Interviewer: The target is a DUF4326 domain-containing protein: MAKPKRIKRSRARGWKLPENAIYVGRPSVWGNPYVAGSQLMNGETLSAEKAVELYEQHLRDNFSERDIGHCLRGKDLACWCELDEPCHADVLLRIANSPPR

The starting binder is an antibody Fv, numbered sequentially along each chain: VH: DVQLQESGPSLVKPSQTLSLTCSVTGDSITSRGWSWIRKFPGNRLEYMGYVLSSGFTGYNPSLKSRISITRDTSKNQYYLDLNSVTTEDTATYYCANVLKGYWGQGTLVTVSA VL: DIVLTQSPATLSVTPGNSVSLSCRASQSISNYLHWYQQKSHESPRLLIKFGKILESGIPSRFSGSGSGTDFTLSINSVETEDFGMYFCQQPIQTLSTFGGGTKLEIK

Where do they meet?

Designer: The site spans a target loop around P27 to Y34 and a largely helical stretch around D61 to C71. The heavy chain meets target P33, Y34 and D61 to F63, while the light chain covers P27, V29, W30, D67, H70 and C71. All structures and outcomes here come from computational prediction, not from experiment.

Interviewer: What does heavy-chain S54→T, in CDR-H2, do?

Designer: The modelled interface deteriorates. Serine lies against target Y34 and hydrogen-bonds to it. Threonine's extra methyl may fit poorly there, but the variant cannot be placed reliably, so that is a guess.

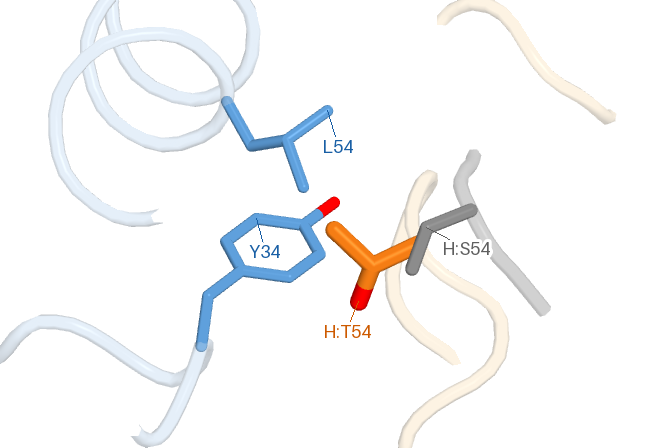
Heavy-chain S54→T overlaid on the earlier pose, with the old side chain gray, the new one orange, and target Y34 and L54 blue. Each close-up shows one of several predicted models, with close polar atoms joined by dashes; some don't hold up in repeat predictions, and the text doesn't count them.

Interviewer: And light-chain F50→L, in CDR-L2?

Designer: Here too the modelled interface deteriorates. The phenylalanine rests on target D67, H70 and C71, and leucine yields no dependable pose. Its shorter, branched side chain may cover that surface less well.

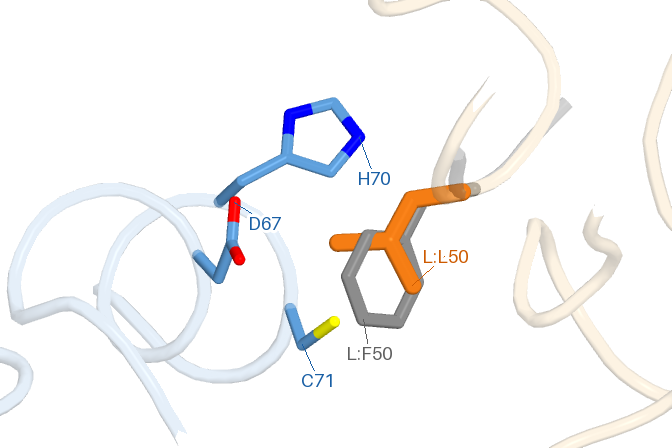
Light-chain F50→L overlaid on the earlier pose, beside target D67, H70 and C71.

Interviewer: What about light-chain I92→E, in CDR-L3?

Designer: The modelled interface improves, making this the current lead. Position 92 trades a backbone hydrogen bond with target V29 for packing against P27. Light-chain Q90 now bonds to the target P27 backbone, and light-chain P91 and F50 reach target V29 and F63, respectively, although light-chain N31 loses its bond to target H70. The benefit may come from the loop resettling, since glutamate forms no salt bridge.

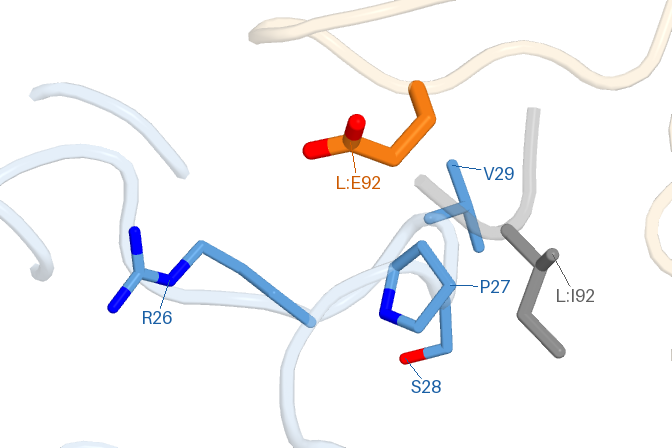
Light-chain I92→E near target R26 to V29, with the old binder overlaid on the new pose.

Interviewer: Suppose heavy-chain S54→E and L99→F come with light-chain Q93→L and L95→Q?

Designer: Together they improve the modelled interface, and all are carried forward. In CDR-H3, F99 keeps target N62 and F63 and adds V29 and H58, suggesting that its ring bridges loop and helix. Heavy-chain E54 leaves target Y34 for target L54, and light-chain 93 moves from target H58 to P33. Light-chain 95 has no stable contact either way. No single replacement can take the credit.

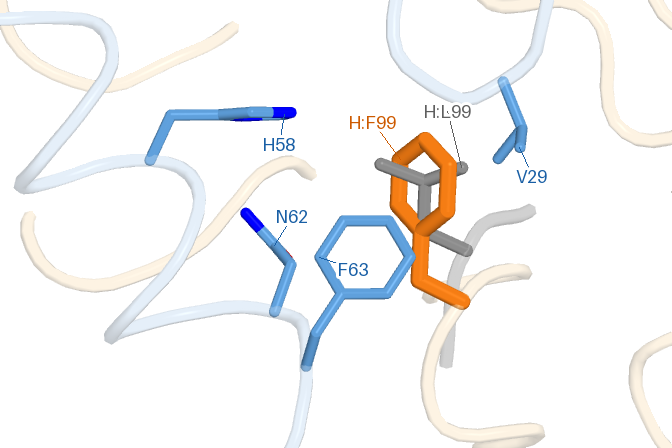
Heavy-chain L99→F among target V29, H58, N62 and F63.

Interviewer: How does light-chain Y32→F, in CDR-L1, fare?

Designer: The modelled interface is essentially unchanged, so tyrosine stays. Hydrogen bonds to target W30 and the Y23 backbone disappear, as does contact with S28, but the ring still lies on V29 and W30. That packing seems to matter more than the hydroxyl.

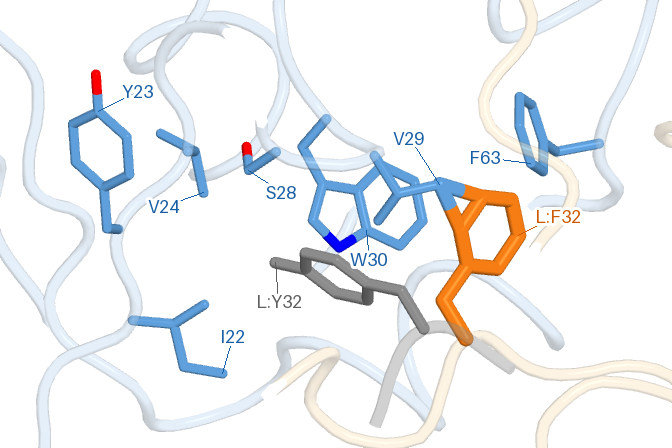
Light-chain Y32→F with target residues including Y23, S28, V29 and W30.

Interviewer: And heavy-chain Y50→L, in CDR-H2?

Designer: It leaves the modelled interface about level and is not kept. Tyrosine only grazes target P33, so there is probably little to lose. Leucine makes no lasting contact, while heavy-chain F56 picks up target L40.

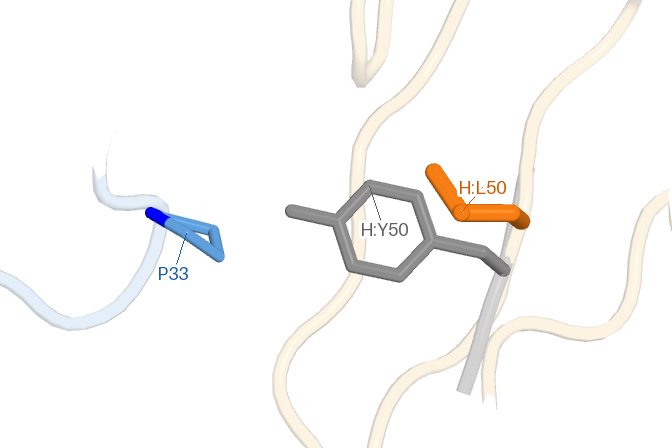
Heavy-chain Y50→L beside target P33.

Interviewer: What of heavy-chain R32→G, Y50→D and L52→Y with light-chain F50→M?

Designer: The modelled interface holds steady, and the current lead stands. Heavy-chain G32 loses arginine's bond to the target D61 backbone, heavy-chain D50 has no stable partner, and heavy-chain Y52 adds target H58. Light-chain M50 retains target V29, W30 and C71 but drops F63. Elsewhere, heavy-chain S31 gains a bond to target D61, while heavy-chain N97 and K100 release target N62. Gains and losses may cancel.

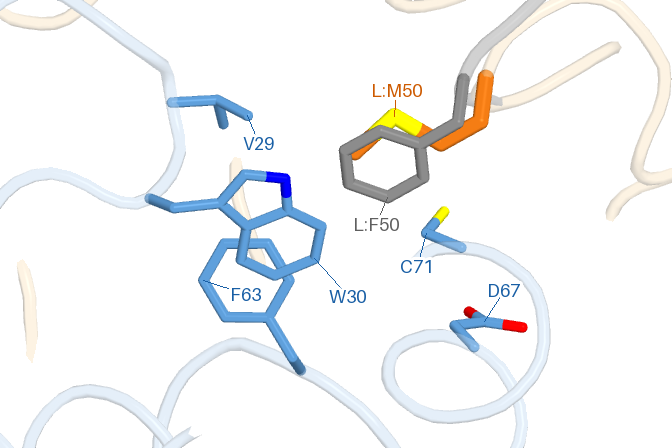
Light-chain F50→M with target V29, W30, F63, D67 and C71.

Interviewer: What happens with heavy-chain K100→I, in CDR-H3?

Designer: The modelled interface deteriorates. Lysine leans on target N62, whereas isoleucine finds no steady partner. Hydrogen bonds from heavy-chain R32 to target D61 and from heavy-chain N97 to target N62 also vanish. The flexible, charged lysine may help organize this polar patch.

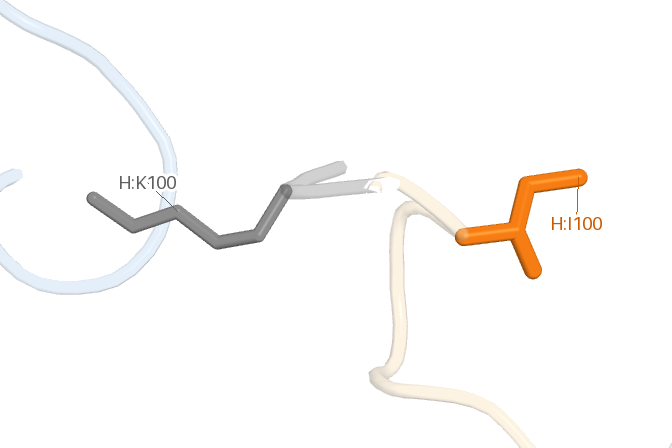
Heavy-chain K100→I, with the old binder overlaid on the new pose and no target residue near enough to draw.

Interviewer: And heavy-chain L52→V, in CDR-H2?

Designer: This improves the modelled interface and joins the current lead. Valine touches target P33 and Y34 just as leucine does, but may let its neighbours settle closer. Heavy-chain Y50, S53 and F56 gain packing against target P33, Y34 and L40, respectively, although heavy-chain S53 and N97 lose hydrogen bonds to target Y34 and N62.

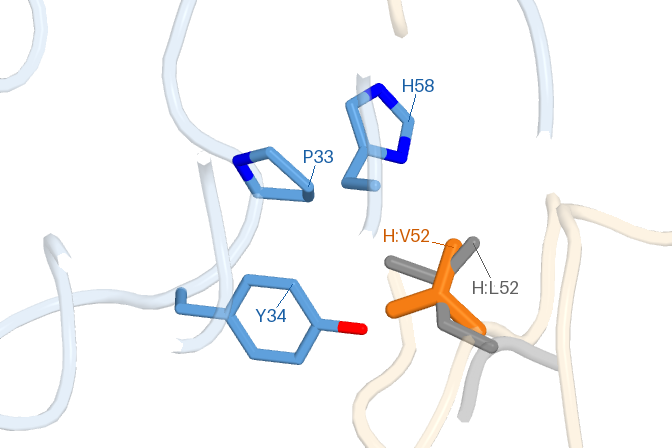
Heavy-chain L52→V beside target P33, Y34 and H58.

Interviewer: How about heavy-chain Y50→Q with light-chain F50→Y and I53→K?

Designer: The modelled interface deteriorates sharply. In the current lead, heavy-chain Y50 meets target P33, light-chain F50 covers target W30, F63, D67 and C71, and light-chain I53 lies against target D67 and H70. Added polarity may disrupt this packing, but without a trustworthy pose the cause is unclear.

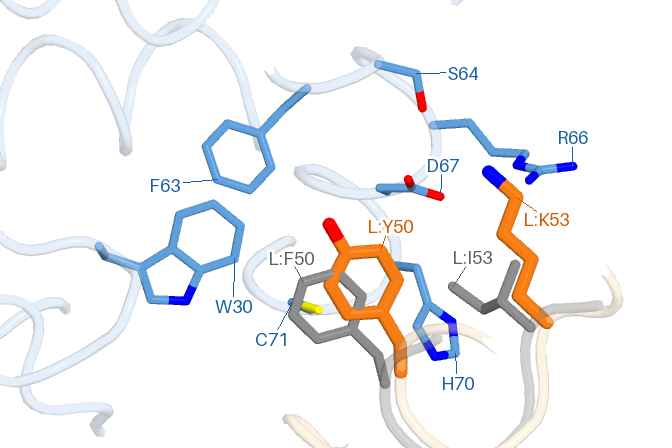
Light-chain F50→Y and I53→K overlaid on the earlier pose, near target residues including W30, D67, H70 and C71.

Interviewer: What comes of heavy-chain I29→K and R32→E with light-chain N31→I, all in the CDR1 loops?

Designer: The modelled interface improves, and all three are kept. Heavy-chain K29 reaches target D61, where isoleucine has no stable contact; the charges are complementary, though no salt bridge appears. Heavy-chain E32 packs against target D61 in place of arginine's backbone bond, and heavy-chain S31 gains contacts with target Q57 and D61. Light-chain 31 goes from skimming target H70 to resting on C71, a plausible partner for a nonpolar side chain. Their contributions cannot be separated.

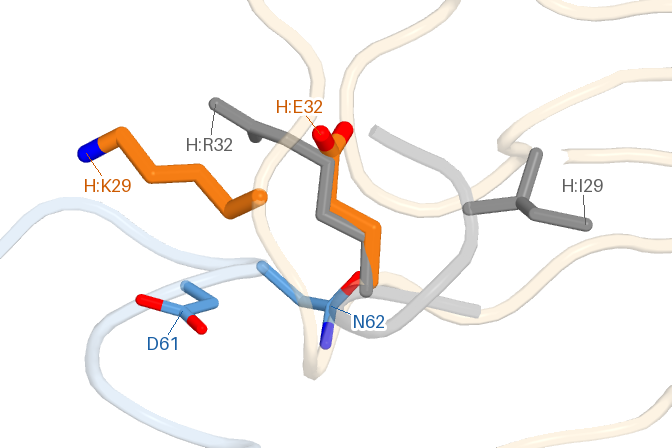
Heavy-chain R32→E and I29→K beside target D61 and N62.

Interviewer: And heavy-chain K100→L with light-chain I31→F, L54→V and L93→W?

Designer: With these, the modelled interface deteriorates. Heavy-chain L100 keeps target N62 but loses the bond to the D61 backbone. Light-chain W93 gives up target R26, G31 and the P27 backbone bond, instead bonding to the S28 and V29 backbones and touching P33 and H58. Light-chain F31 keeps target C71, and light-chain V54 loses a faint touch on target R66. Heavy-chain S31 also loses contacts with target D61, so disruption there may contribute.

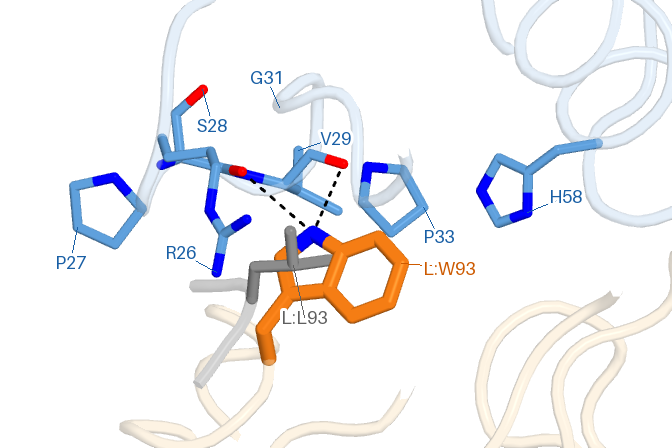
Light-chain L93→W with target R26 to V29, G31, P33 and H58.

Interviewer: What about heavy-chain E32→Y and F99→S with light-chain F50→H?

Designer: The modelled interface deteriorates greatly, with no reliable pose. Heavy-chain E32 normally meets target D61, while the two phenylalanines cover a patch including target V29, W30, F63 and C71. Making both polar plausibly undermines that hydrophobic centre.

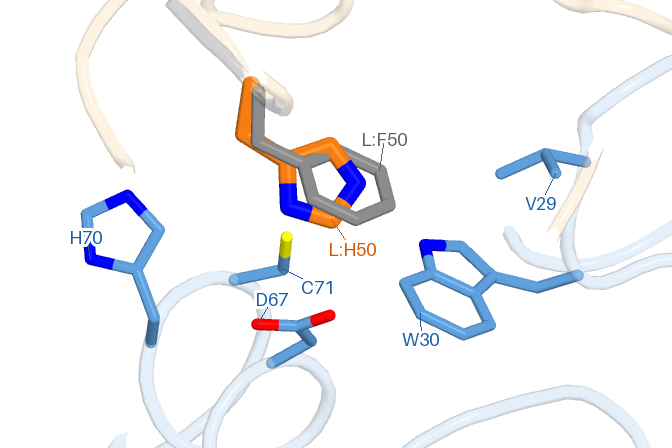
Light-chain F50→H overlaid on the earlier pose, near target V29, W30, D67, H70 and C71.

Interviewer: How do heavy-chain E32→D and E54→D fare with light-chain F50→S and E92→Y?

Designer: They bring a large deterioration in the modelled interface. The heavy-chain glutamates touch target D61 and L54, which shorter aspartates might miss. Serine removes the ring over target W30, D67 and C71, and tyrosine adds bulk by target P27. The variant's placement is too uncertain to test these explanations.

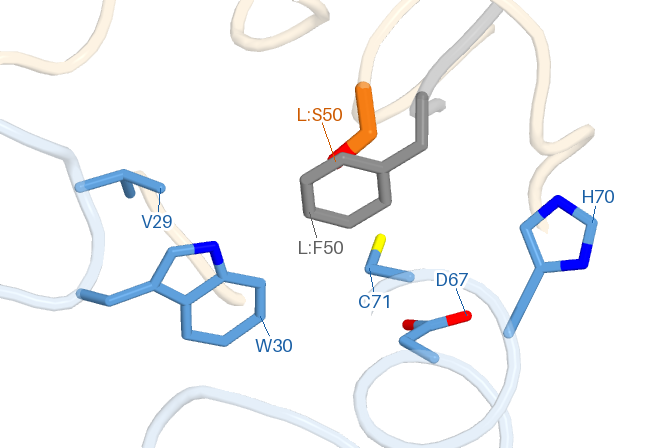
Light-chain F50→S near target V29, W30, D67, H70 and C71.

Interviewer: And heavy-chain V52→E, S53→T and F99→M with light-chain L93→F?

Designer: The modelled interface deteriorates markedly. Heavy-chain E52 hydrogen-bonds to target Y34 and H58 but leaves P33, heavy-chain T53 only brushes target Y34, and heavy-chain M99 loses target V29. Light-chain F93 touches target V29 but abandons R26, G31 and the P27 backbone bond. The new polar bonds apparently cannot offset those losses.

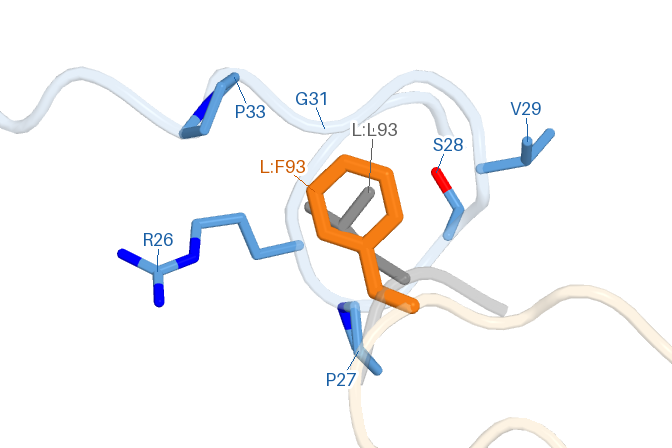
Light-chain L93→F beside target R26 to V29, G31 and P33.

Interviewer: What follows from heavy-chain E32→Q and F99→S with light-chain I31→K and L54→T?

Designer: The modelled interface deteriorates. Heavy-chain S99 bonds to the target N62 backbone but loses V29 and H58, perhaps breaking the bridge between loop and helix. Light-chain K31 adds a bond to the target H70 backbone. Heavy-chain Q32 and light-chain T54 keep their predecessors' contacts, while heavy-chain S31 and K100 lose bonds to target D61.

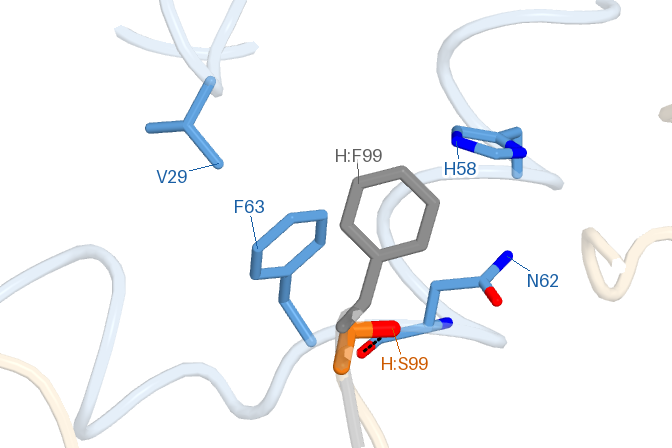
Heavy-chain F99→S among target V29, H58, N62 and F63.

Interviewer: And heavy-chain G33→D and F99→Q with light-chain L54→Y?

Designer: The modelled interface deteriorates severely, and no pose is convincing. Heavy-chain G33 bonds through its backbone to target N62, where aspartate might crowd, and glutamine removes the ring spanning target V29 to F63 across the site. Light-chain L54 has only a glancing contact with target R66. The blame cannot be assigned to any one replacement.

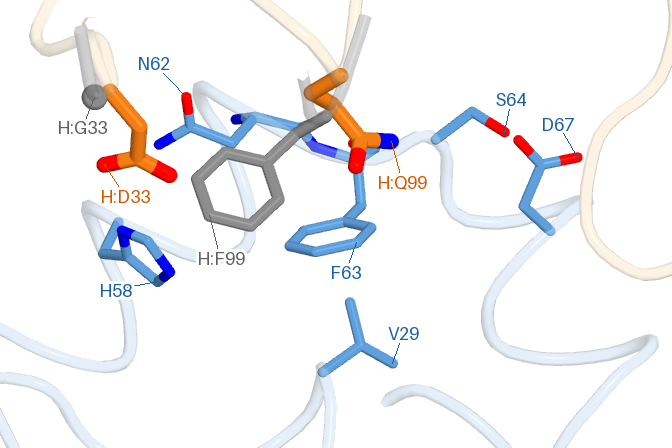
Heavy-chain F99→Q and G33→D overlaid on the earlier pose, near target residues including V29, H58, N62 and F63.

Interviewer: Which design comes out best?

Designer: The one carrying heavy-chain I29→K, R32→E, L52→V, S54→E and L99→F, with light-chain N31→I, I92→E, Q93→L and L95→Q. Its modelled interface is confidently placed and greatly improved over the start: VH: DVQLQESGPSLVKPSQTLSLTCSVTGDSKTSEGWSWIRKFPGNRLEYMGYVVSEGFTGYNPSLKSRISITRDTSKNQYYLDLNSVTTEDTATYYCANVFKGYWGQGTLVTVSA VL: DIVLTQSPATLSVTPGNSVSLSCRASQSISIYLHWYQQKSHESPRLLIKFGKILESGIPSRFSGSGSGTDFTLSINSVETEDFGMYFCQQPELTQSTFGGGTKLEIK

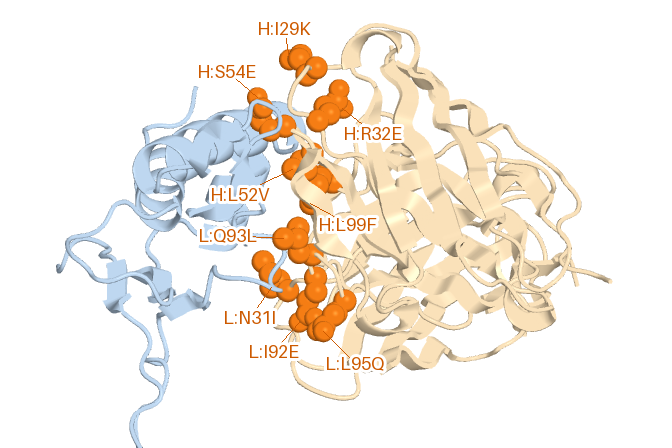
The whole final complex, with the target pale blue, the binder pale orange and side chains that differ from the start as orange spheres.

Interviewer: So what does this target want from a binder?

Designer: The predictions favor an aromatic centre: heavy-chain F99 across target V29, H58, N62 and F63, light-chain F50 on target W30, D67 and C71, and tyrosine or phenylalanine at light-chain 32. Around it, they favor compact heavy-chain V52 against target P33 and Y34, light-chain E92 and L93 by target P27, and nonpolar light-chain I31 and I53 near target H70 and C71. Target D61 and N62 suit polar partners, including heavy-chain K29, S31 and K100 and the backbone of heavy-chain G33, while light-chain K49 pairs with target D67.

They disfavor threonine at heavy-chain 54, leucine at light-chain 50 and branched hydrophobic residues at heavy-chain 100. Polar residues at heavy-chain 99 or light-chain 50, and aromatics at light-chain 93, also look best avoided, though that evidence comes only from variants with several replacements.